# Building a nanobody interface on FliT

A helical protein surface poses a mixed chemical problem. Its hydrocarbon side chains lie among charged ones, and a binder must displace water without leaving buried polar groups unpaired. The target here is the flagellar protein FliT from Cytobacillus, and the binder is a 121-residue nanobody. All structures and binding outcomes below are computed predictions, not measurements.

Target: MTATTDLIVCTRELLLHLNQGLPEHEREAYIKKTDNLLDQRFILMRQVDFQSTEAQKMKDVLLKQDRAIKQLLDQHQQIIKDDIKRLKVQKVKSKQYANPYEAVGMSDGVFYDKRN

Starting binder: EVQLVESGGGVVQPGGSLRLSCAASGFTFSNYIMSWVRQAPGKGPEWVSSIMIIFQAALYADSVKGRFTISRDNSKNTLYLQMNSLRPEDTALYYCARDNENGDENFDVYSSQGTLVTVSS

The two are predicted to dock like this:
């Protein structure tokens, strides 16, 4: 197995996982798996020689996969943003609610931070 | 409206270097695969290099490997091509291109006029 082949296989697993969709409930395990697959992919990206003939032969696959991951992550991020906005509205109307991402370390400002 | 404006071309001797820039506006630059394409007089377009979105890994045509370096600065909406060890066969009009997010993997979204690179003694 080459590093390029390992990257493509790992990315396929990540895409299959992301294409299942962000679950409405009990997202912690799903997001943990997403993070693990992204970390694994990051390690493989650092091992691939993108100057190699093998990487050039796989150019279209590598670019298509990168685009697909970006699109799915953006869709999931937008769902998370919308859910956080809904929970903030509920907090104004109710004494009790919880940010669903506080337990998993998601910061309110990290995804939405526009320092401009 | 989508705009891509190239600059940095010129006349250089063989073995010389140039750095091309592409200023992007009218779209979210950081969401797109970006590429350099060149066209020599009387020839069809030739893919030169692409840069990925998430990791920003770069891919190169065999003809430019080891001599050209693509990069991007998402904070400035700018794509770059550092061209070293230039050869007469690198003479061409250079375009930056935005990949189509709807799955068209060719360089169908070309910029305006490109920037001319001439390598001659």
């Amino acid at each position: 197995m080459t590093a390029t082949t390992d990257l493509i296989v790992c990315t396929r697993e990540l895409l299959l996982h992301l294409n299942q969709g962000l679950p409405e409930h009990e997202r912690e395990a799903y997001i943990k798996k997403t993070d693990n697959l992204l970390d694994q992919r990051f390690i493989l990206m650092r091992q691939v020689d993108f100057q190699s003939t093998e990487a050039q032969k796989m150019k279209d696959v590598l670019l298509k996969q990168d685009r697909a991951i970006k699109q799915l992550l953006d869709q999931h991020q937008q769902i998370i943003k919308d859910d956080i906005k809904r929970l903030k509205v509920q907090k104004v109307k109710s004494k009790q609610y919880a940010n669903p991402y506080e337990a998993v370390g998601m910061s309110d400002g990290v995804f939405y931070d526009k320092r401009n | 409206e989508v705009q891509l404006v190239e600059s940095g071309g010129g006349v250089v001797q063989p073995g010389g270097s140039l750095r091309l820039s592409c200023a992007a506006s009218g779209f979210t630059f950081s969401n797109y695969i970006m590429s350099w394409v060149r066209q020599a007089p009387g020839k069809g377009p030739e893919w030169v290099s692409s840069i990925m979105i998430i990791f920003q890994a770069a891919l190169y045509a065999d003809s430019v490997k080891g001599r050209f370096t693509i990069s991007r600065d998402n904070s400035k909406n700018t794509l770059y091509l550092q061209m070293n060890s230039l050869r007469p066969e690198d003479t061409a009009l250079y375009y930056c291109a935005r990949d189509n997010e709807n799955g068209d993997e060719n360089f169908d979204v070309y910029s305006s006029q490109g920037t001319l690179v001439t390598v001659s003694s």

Numbering is sequential along each chain and follows no antibody scheme. Each mutant is made from, and compared with, the best design so far, called the template.

## The binding loops and neighbouring strands

Modelling Ile54Gln with Glu101Arg places the mutant below the template. The second binding loop, CDR2, becomes more polar, and a charge in CDR3 is reversed. Neither this mutant nor the starting binder docks reliably, so contacts cannot explain the result.

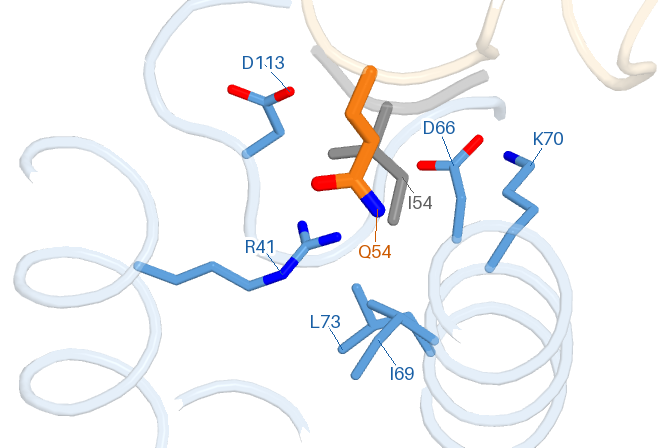
Ile54Gln near target Asp66, Ile69 and Lys70, with the old side chain gray, the new one orange and target residues blue. The close-ups each come from a single predicted structure, whose polar contacts are dashed; a bond that most other predictions lack is treated as absent in the text.

With Met52Phe and Glu101Gly, the binder is predicted to bind less readily. It gains an aromatic ring and loses a carboxylate, but its placement remains uncertain.

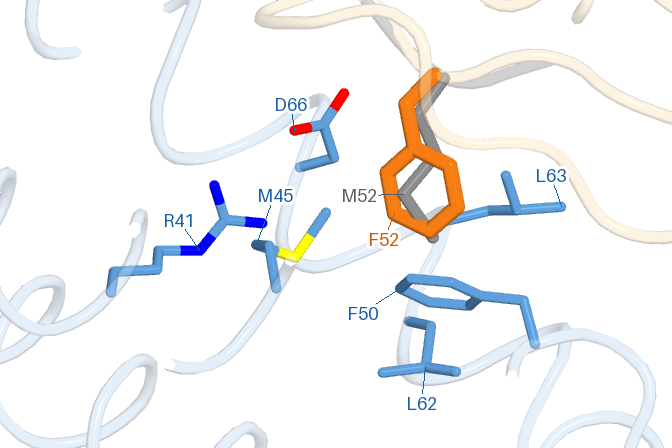
Met52Phe with target Met45, Phe50, Leu62 and Leu63.

Predicted binding of the Phe55Val, Ala58Ile mutant is impaired. One hydrophobic side chain shrinks and another grows, with no dependable complex to interpret.

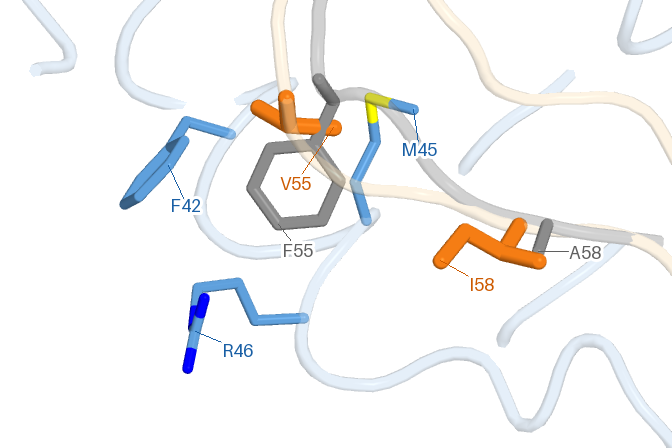
Phe55Val and Ala58Ile with target Phe42, Met45 and Arg46.

Carrying Asn31Glu, the binder is expected to bind worse than the template. The new negative charge in CDR1 has no reliably identified partner.

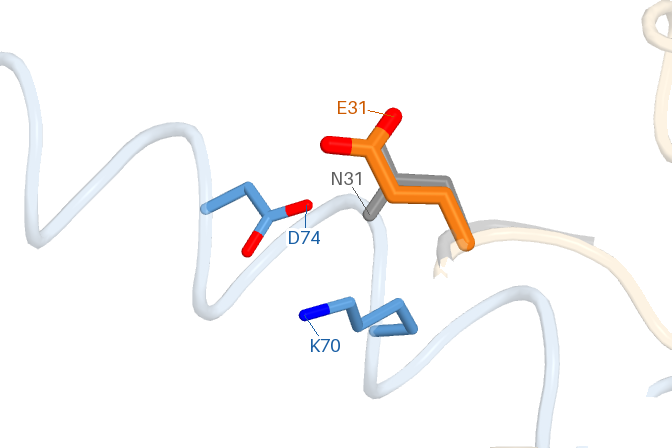
Asn31Glu with target Lys70 and Asp74.

Once Ile33Glu and Leu59Gly are introduced, modelled binding is looser. Both remove hydrophobic surface, although docking is too uncertain to show whether that is the cause.

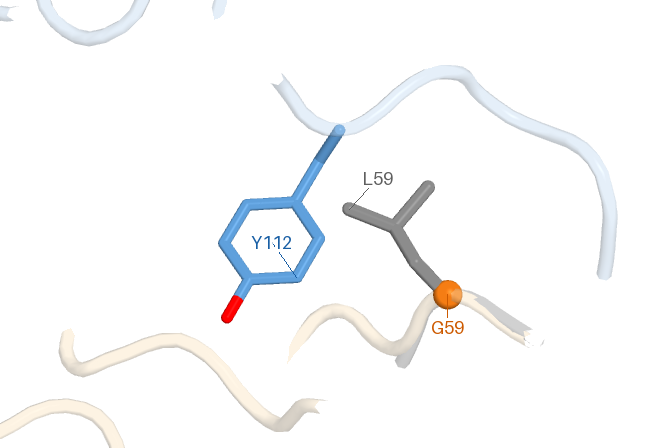
Leu59Gly near target Tyr112, with the old binder laid onto the new pose.

Modelling ranks Ile54Leu with Gly103Asp above the template. A defined complex now appears. Binder Leu54 lies against target Asp66, Ile69 and Lys70, and its backbone hydrogen-bonds to that aspartate, while binder Asp103 only grazes target Arg67. Leucine branches farther from the backbone than isoleucine and may fit this helix better, but neither replacement is tested alone. Both enter the template.

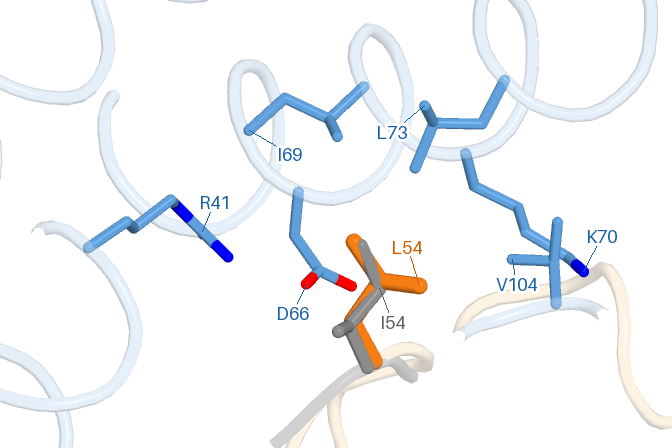
Ile54Leu with target Asp66, Ile69 and Lys70.

With Met52Phe and Glu105Ile, the binder is predicted to bind more readily. Binder Phe52 keeps methionine's contacts with target Phe50, Leu62, Leu63 and Asp66, and adds Met45. Binder Glu105 has no lasting partner, whereas Ile105 rests on target Asp60, Leu63 and Lys64. Both plausibly bury more hydrocarbon, and both are carried forward.

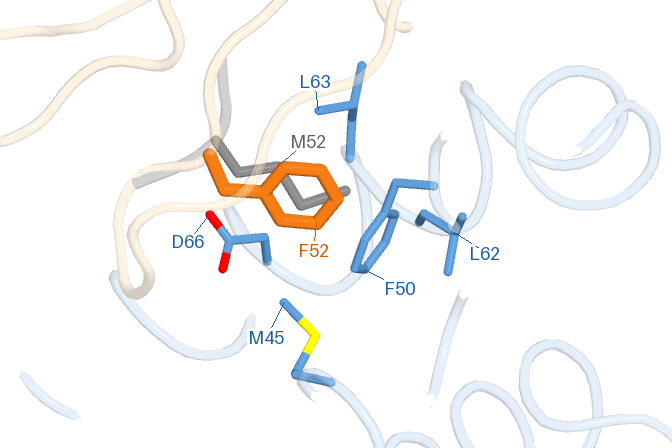
Met52Phe with target Met45, Phe50, Leu62, Leu63 and Asp66.

## CDR2 and the polar rim

Computed binding of the Ala57Gly, Glu101Gly mutant is impaired. Binder position 57 loses its methyl group and its contact with target Phe50, while position 101 remains marginal. Elsewhere, binder Asn31 loses its hydrogen bond to target Lys70, and binder Ile105 leaves target Leu63 and Lys64. New packing by binder Ile53 and Phe55 apparently does not compensate.

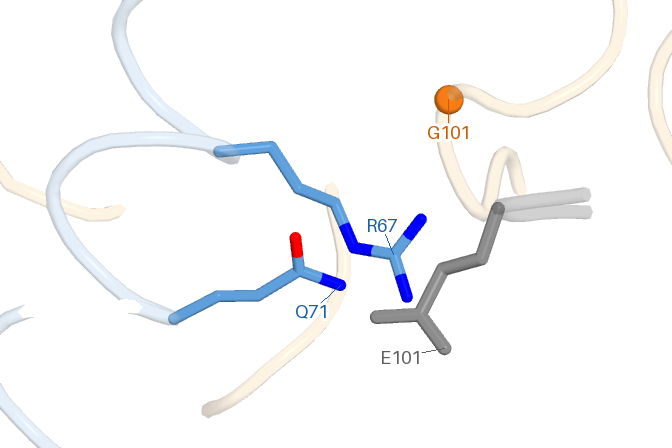
Glu101Gly with target Arg67 and Gln71.

Carrying Ile53Pro and Leu54Asn, the binder is predicted to bind far worse, and it no longer docks reliably. In the template, both positions touch target Lys70 and make backbone hydrogen bonds to target Asp66. Proline has no amide hydrogen to donate, and asparagine is a polar substitute for leucine, so either could undo this arrangement.

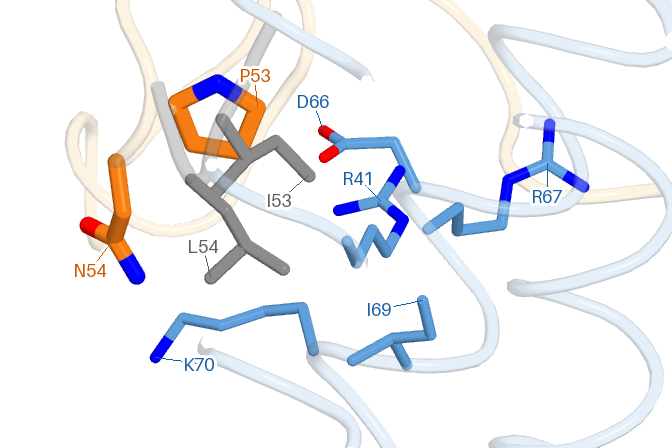
Ile53Pro and Leu54Asn laid onto the earlier pose, with target Asp66, Ile69 and Lys70.

Once Gln56Asn is introduced, modelled binding is about the same, and the template stands. Neither amide holds a lasting contact with the target, which may explain why length matters little. A hydrogen bond appears between binder Glu101 and target Gln71 without evident benefit.

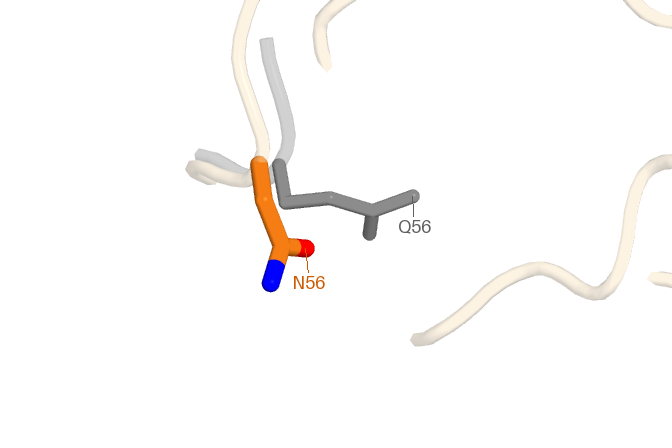
Gln56Asn, with no target residue close enough to draw.

Modelling puts Asn31Asp with Glu101Gly below the template. At binder position 31, the hydrogen bond to target Lys70 becomes a salt bridge, but the carboxylate also approaches target Asp74. Repulsion may offset the attraction. Binder Gly101, like the glutamate, only brushes target Arg67 and Gln71, though its flexibility could also carry a cost.

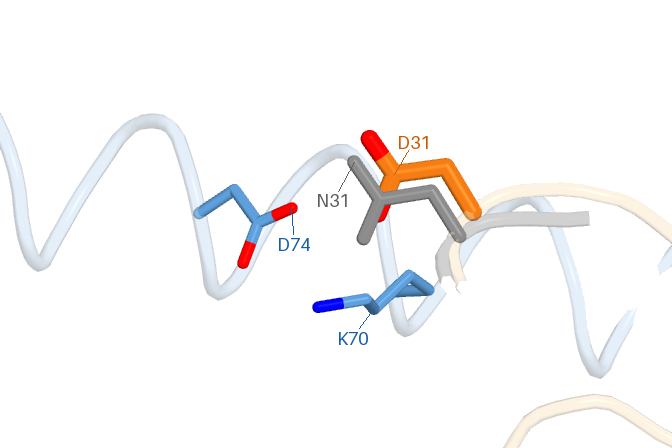
Asn31Asp with target Lys70 and Asp74.

With Ile33Tyr and Phe52Trp, the binder is expected to bind far less readily, and its placement becomes uncertain. Binder Ile33 and Phe52 both cover target Leu63 in the template. Two larger side chains may overcrowd this patch, although their effects cannot be separated.

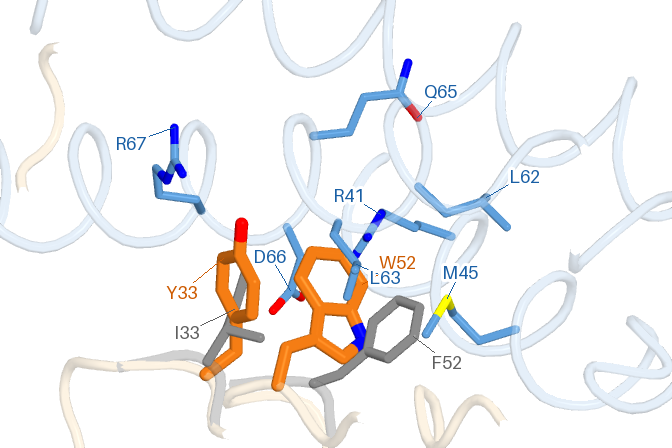
Ile33Tyr and Phe52Trp laid onto the earlier pose, with target Met45, Leu62, Leu63 and Asp66.

## CDR3 along the target helix

Predicted binding of the Glu101Gly, Ile105Gly mutant is impaired. Binder position 105 gives up its packing against target Asp60, Leu63 and Lys64, and position 101 loses its faint contacts. Binder Asp103 gains a salt bridge to target Lys64, and binder Ile53 reaches target Arg67, but these seem a poor exchange for lost packing and a presumably looser loop.

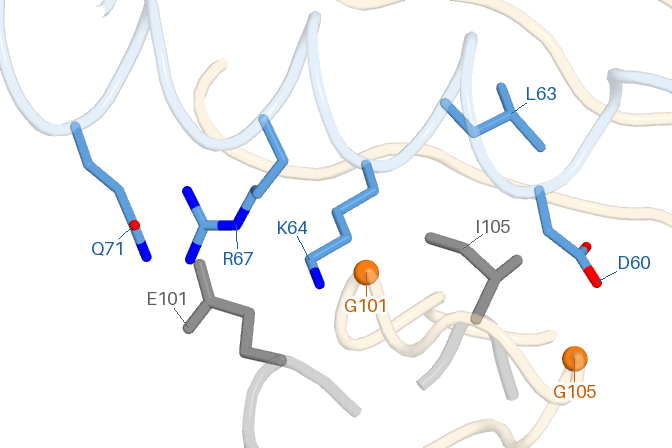
Glu101Gly and Ile105Gly with target Asp60, Leu63, Lys64, Arg67 and Gln71.

Carrying Gln56Asn and Glu101Gln, the binder is predicted to bind better than the template. Binder Asn56 still has no steady partner and makes little difference alone, which points to Gln101. Where glutamate only skims target Arg67 and Gln71, glutamine settles against the arginine. A neutral amide may be cheaper to withdraw from water than a carboxylate that forms no salt bridge. Both replacements are kept.

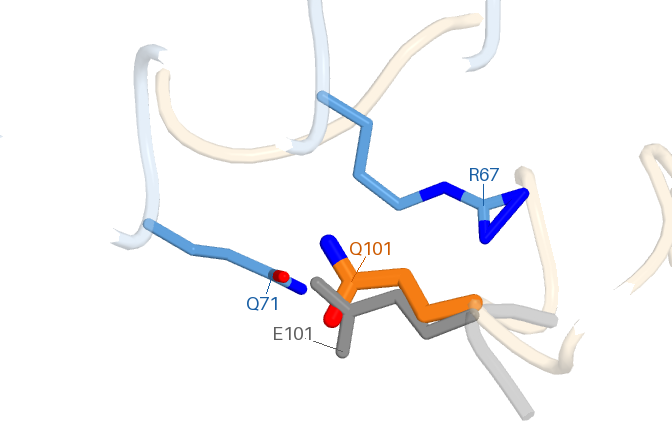
Glu101Gln with target Arg67 and Gln71.

## Around binder positions 55 and 105

Once Phe55Thr and Ile105Pro are introduced, modelled binding is far looser, with no dependable complex. In the template, binder Phe55 covers target Phe42, Met45 and Arg46, and binder Ile105 covers target Asp60, Leu63 and Lys64. Threonine offers less hydrocarbon and proline constrains the backbone, so two patches may suffer at once.

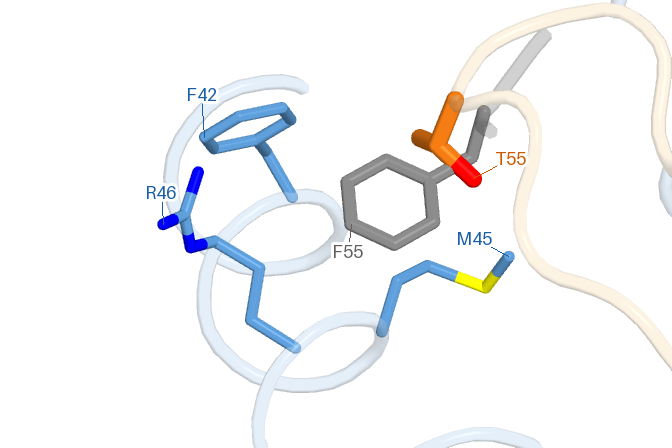
Phe55Thr with target Phe42, Met45 and Arg46.

Modelling places Phe55Ile above the template. The binder shifts, and position 55 trades target Phe42 and Arg46 for Arg41 and Phe50, keeps Met45, and adds a backbone hydrogen bond to target Asp66. Binder Phe52 loses its contact with target Met45. The compact side chain seems to seat the loop better, and Ile55 joins the template.

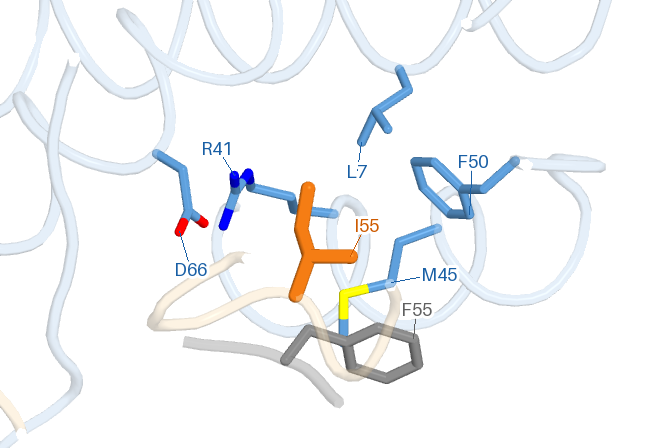
Phe55Ile with target Arg41, Met45, Phe50 and Asp66, the old binder laid onto the new pose.

With Ile105Pro and Asp108Tyr, the binder is predicted to bind less readily. Binder Pro105 merely grazes target Asp60, abandoning Leu63 and Lys64, and binder position 108 has no steady partner before or after. The binder also shifts, losing its Asp103 backbone bond to target Lys64 and its Lys65 packing against target Gln51. The contacts implicate proline, although it is not tested alone.

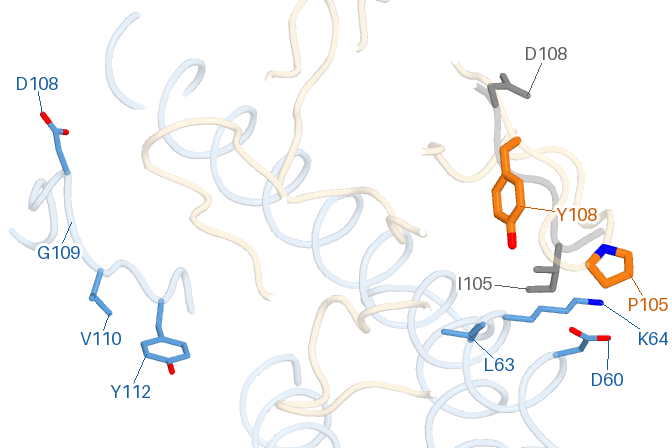
Binder Ile105Pro and Asp108Tyr with target Asp60, Leu63 and Lys64.

Computed binding of the Leu54Ile, Ile55Leu mutant is impaired. Binder position 54 keeps its partners, and both backbone bonds to target Asp66 survive. However, binder Leu55 misses target Phe50, and binder Lys65 loses a hydrogen bond to target Gln56. Since these side chains are isomers, shape probably makes the difference.

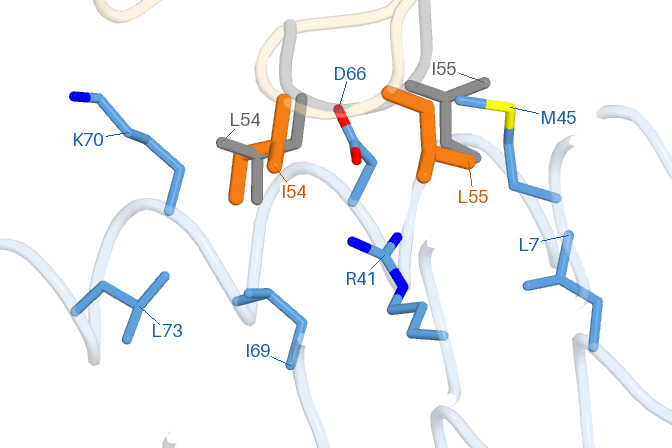
Leu54Ile and Ile55Leu with target Arg41, Met45, Asp66, Ile69 and Lys70.

Carrying Ile105Met, the binder is expected to bind much like the template, which keeps isoleucine. Methionine covers the same target residues, Asp60, Leu63 and Lys64, suggesting that this patch accepts more than one hydrophobic shape of sufficient reach.

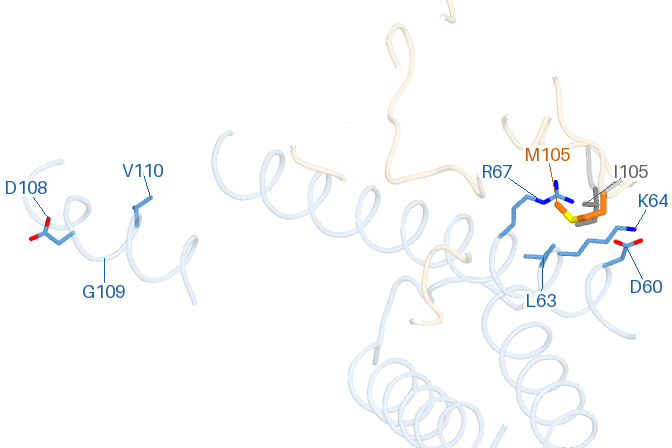
Ile105Met with target Asp60, Leu63 and Lys64.

## The whole interface

The best design carries Met52Phe, Ile54Leu, Phe55Ile, Gln56Asn, Glu101Gln, Gly103Asp and Glu105Ile. It is predicted to bind far better than the starting binder, through a confidently modelled interface.

Final binder: EVQLVESGGGVVQPGGSLRLSCAASGFTFSNYIMSWVRQAPGKGPEWVSSIFILINAALYADSVKGRFTISRDNSKNTLYLQMNSLRPEDTALYYCARDNQNDDINFDVYSSQGTLVTVSS

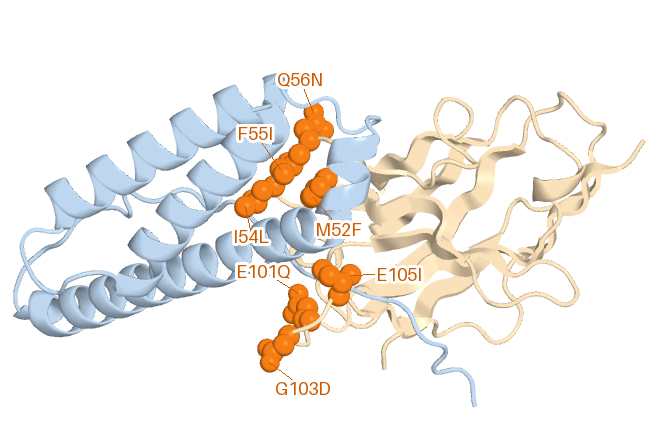
The final complex, with the target pale blue, the binder pale orange and side chains that differ from the start as orange spheres.

The predictions favor a hydrophobic CDR2 whose backbone satisfies a target charge. Binder Ile53, Leu54 and Ile55 hydrogen-bond through the main chain to target Asp66. Around those bonds, binder Phe52 covers target Phe50, Leu62 and Leu63, binder Leu54 meets target Ile69, and binder Ile55 reaches target Met45 and Phe50. Binder Ile33, Ala57 and Leu59 extend this nonpolar surface.

In CDR3, the predictions favor isoleucine or methionine at position 105 and neutral glutamine at 101. Polar links complete the interface, including a salt bridge from binder Asp99 to target Arg67 and hydrogen bonds from binder Lys65 to target Gln51, Ser52 and Gln56, though neither binder position is varied.

The modelled results argue against proline at binder positions 53 or 105, polar side chains at 54 or 55, larger aromatics at 33 and 52, glycine at 57, 59, 101 or 105, and an acid at 31. Most of these warnings come from paired replacements, so they are less certain for any single position.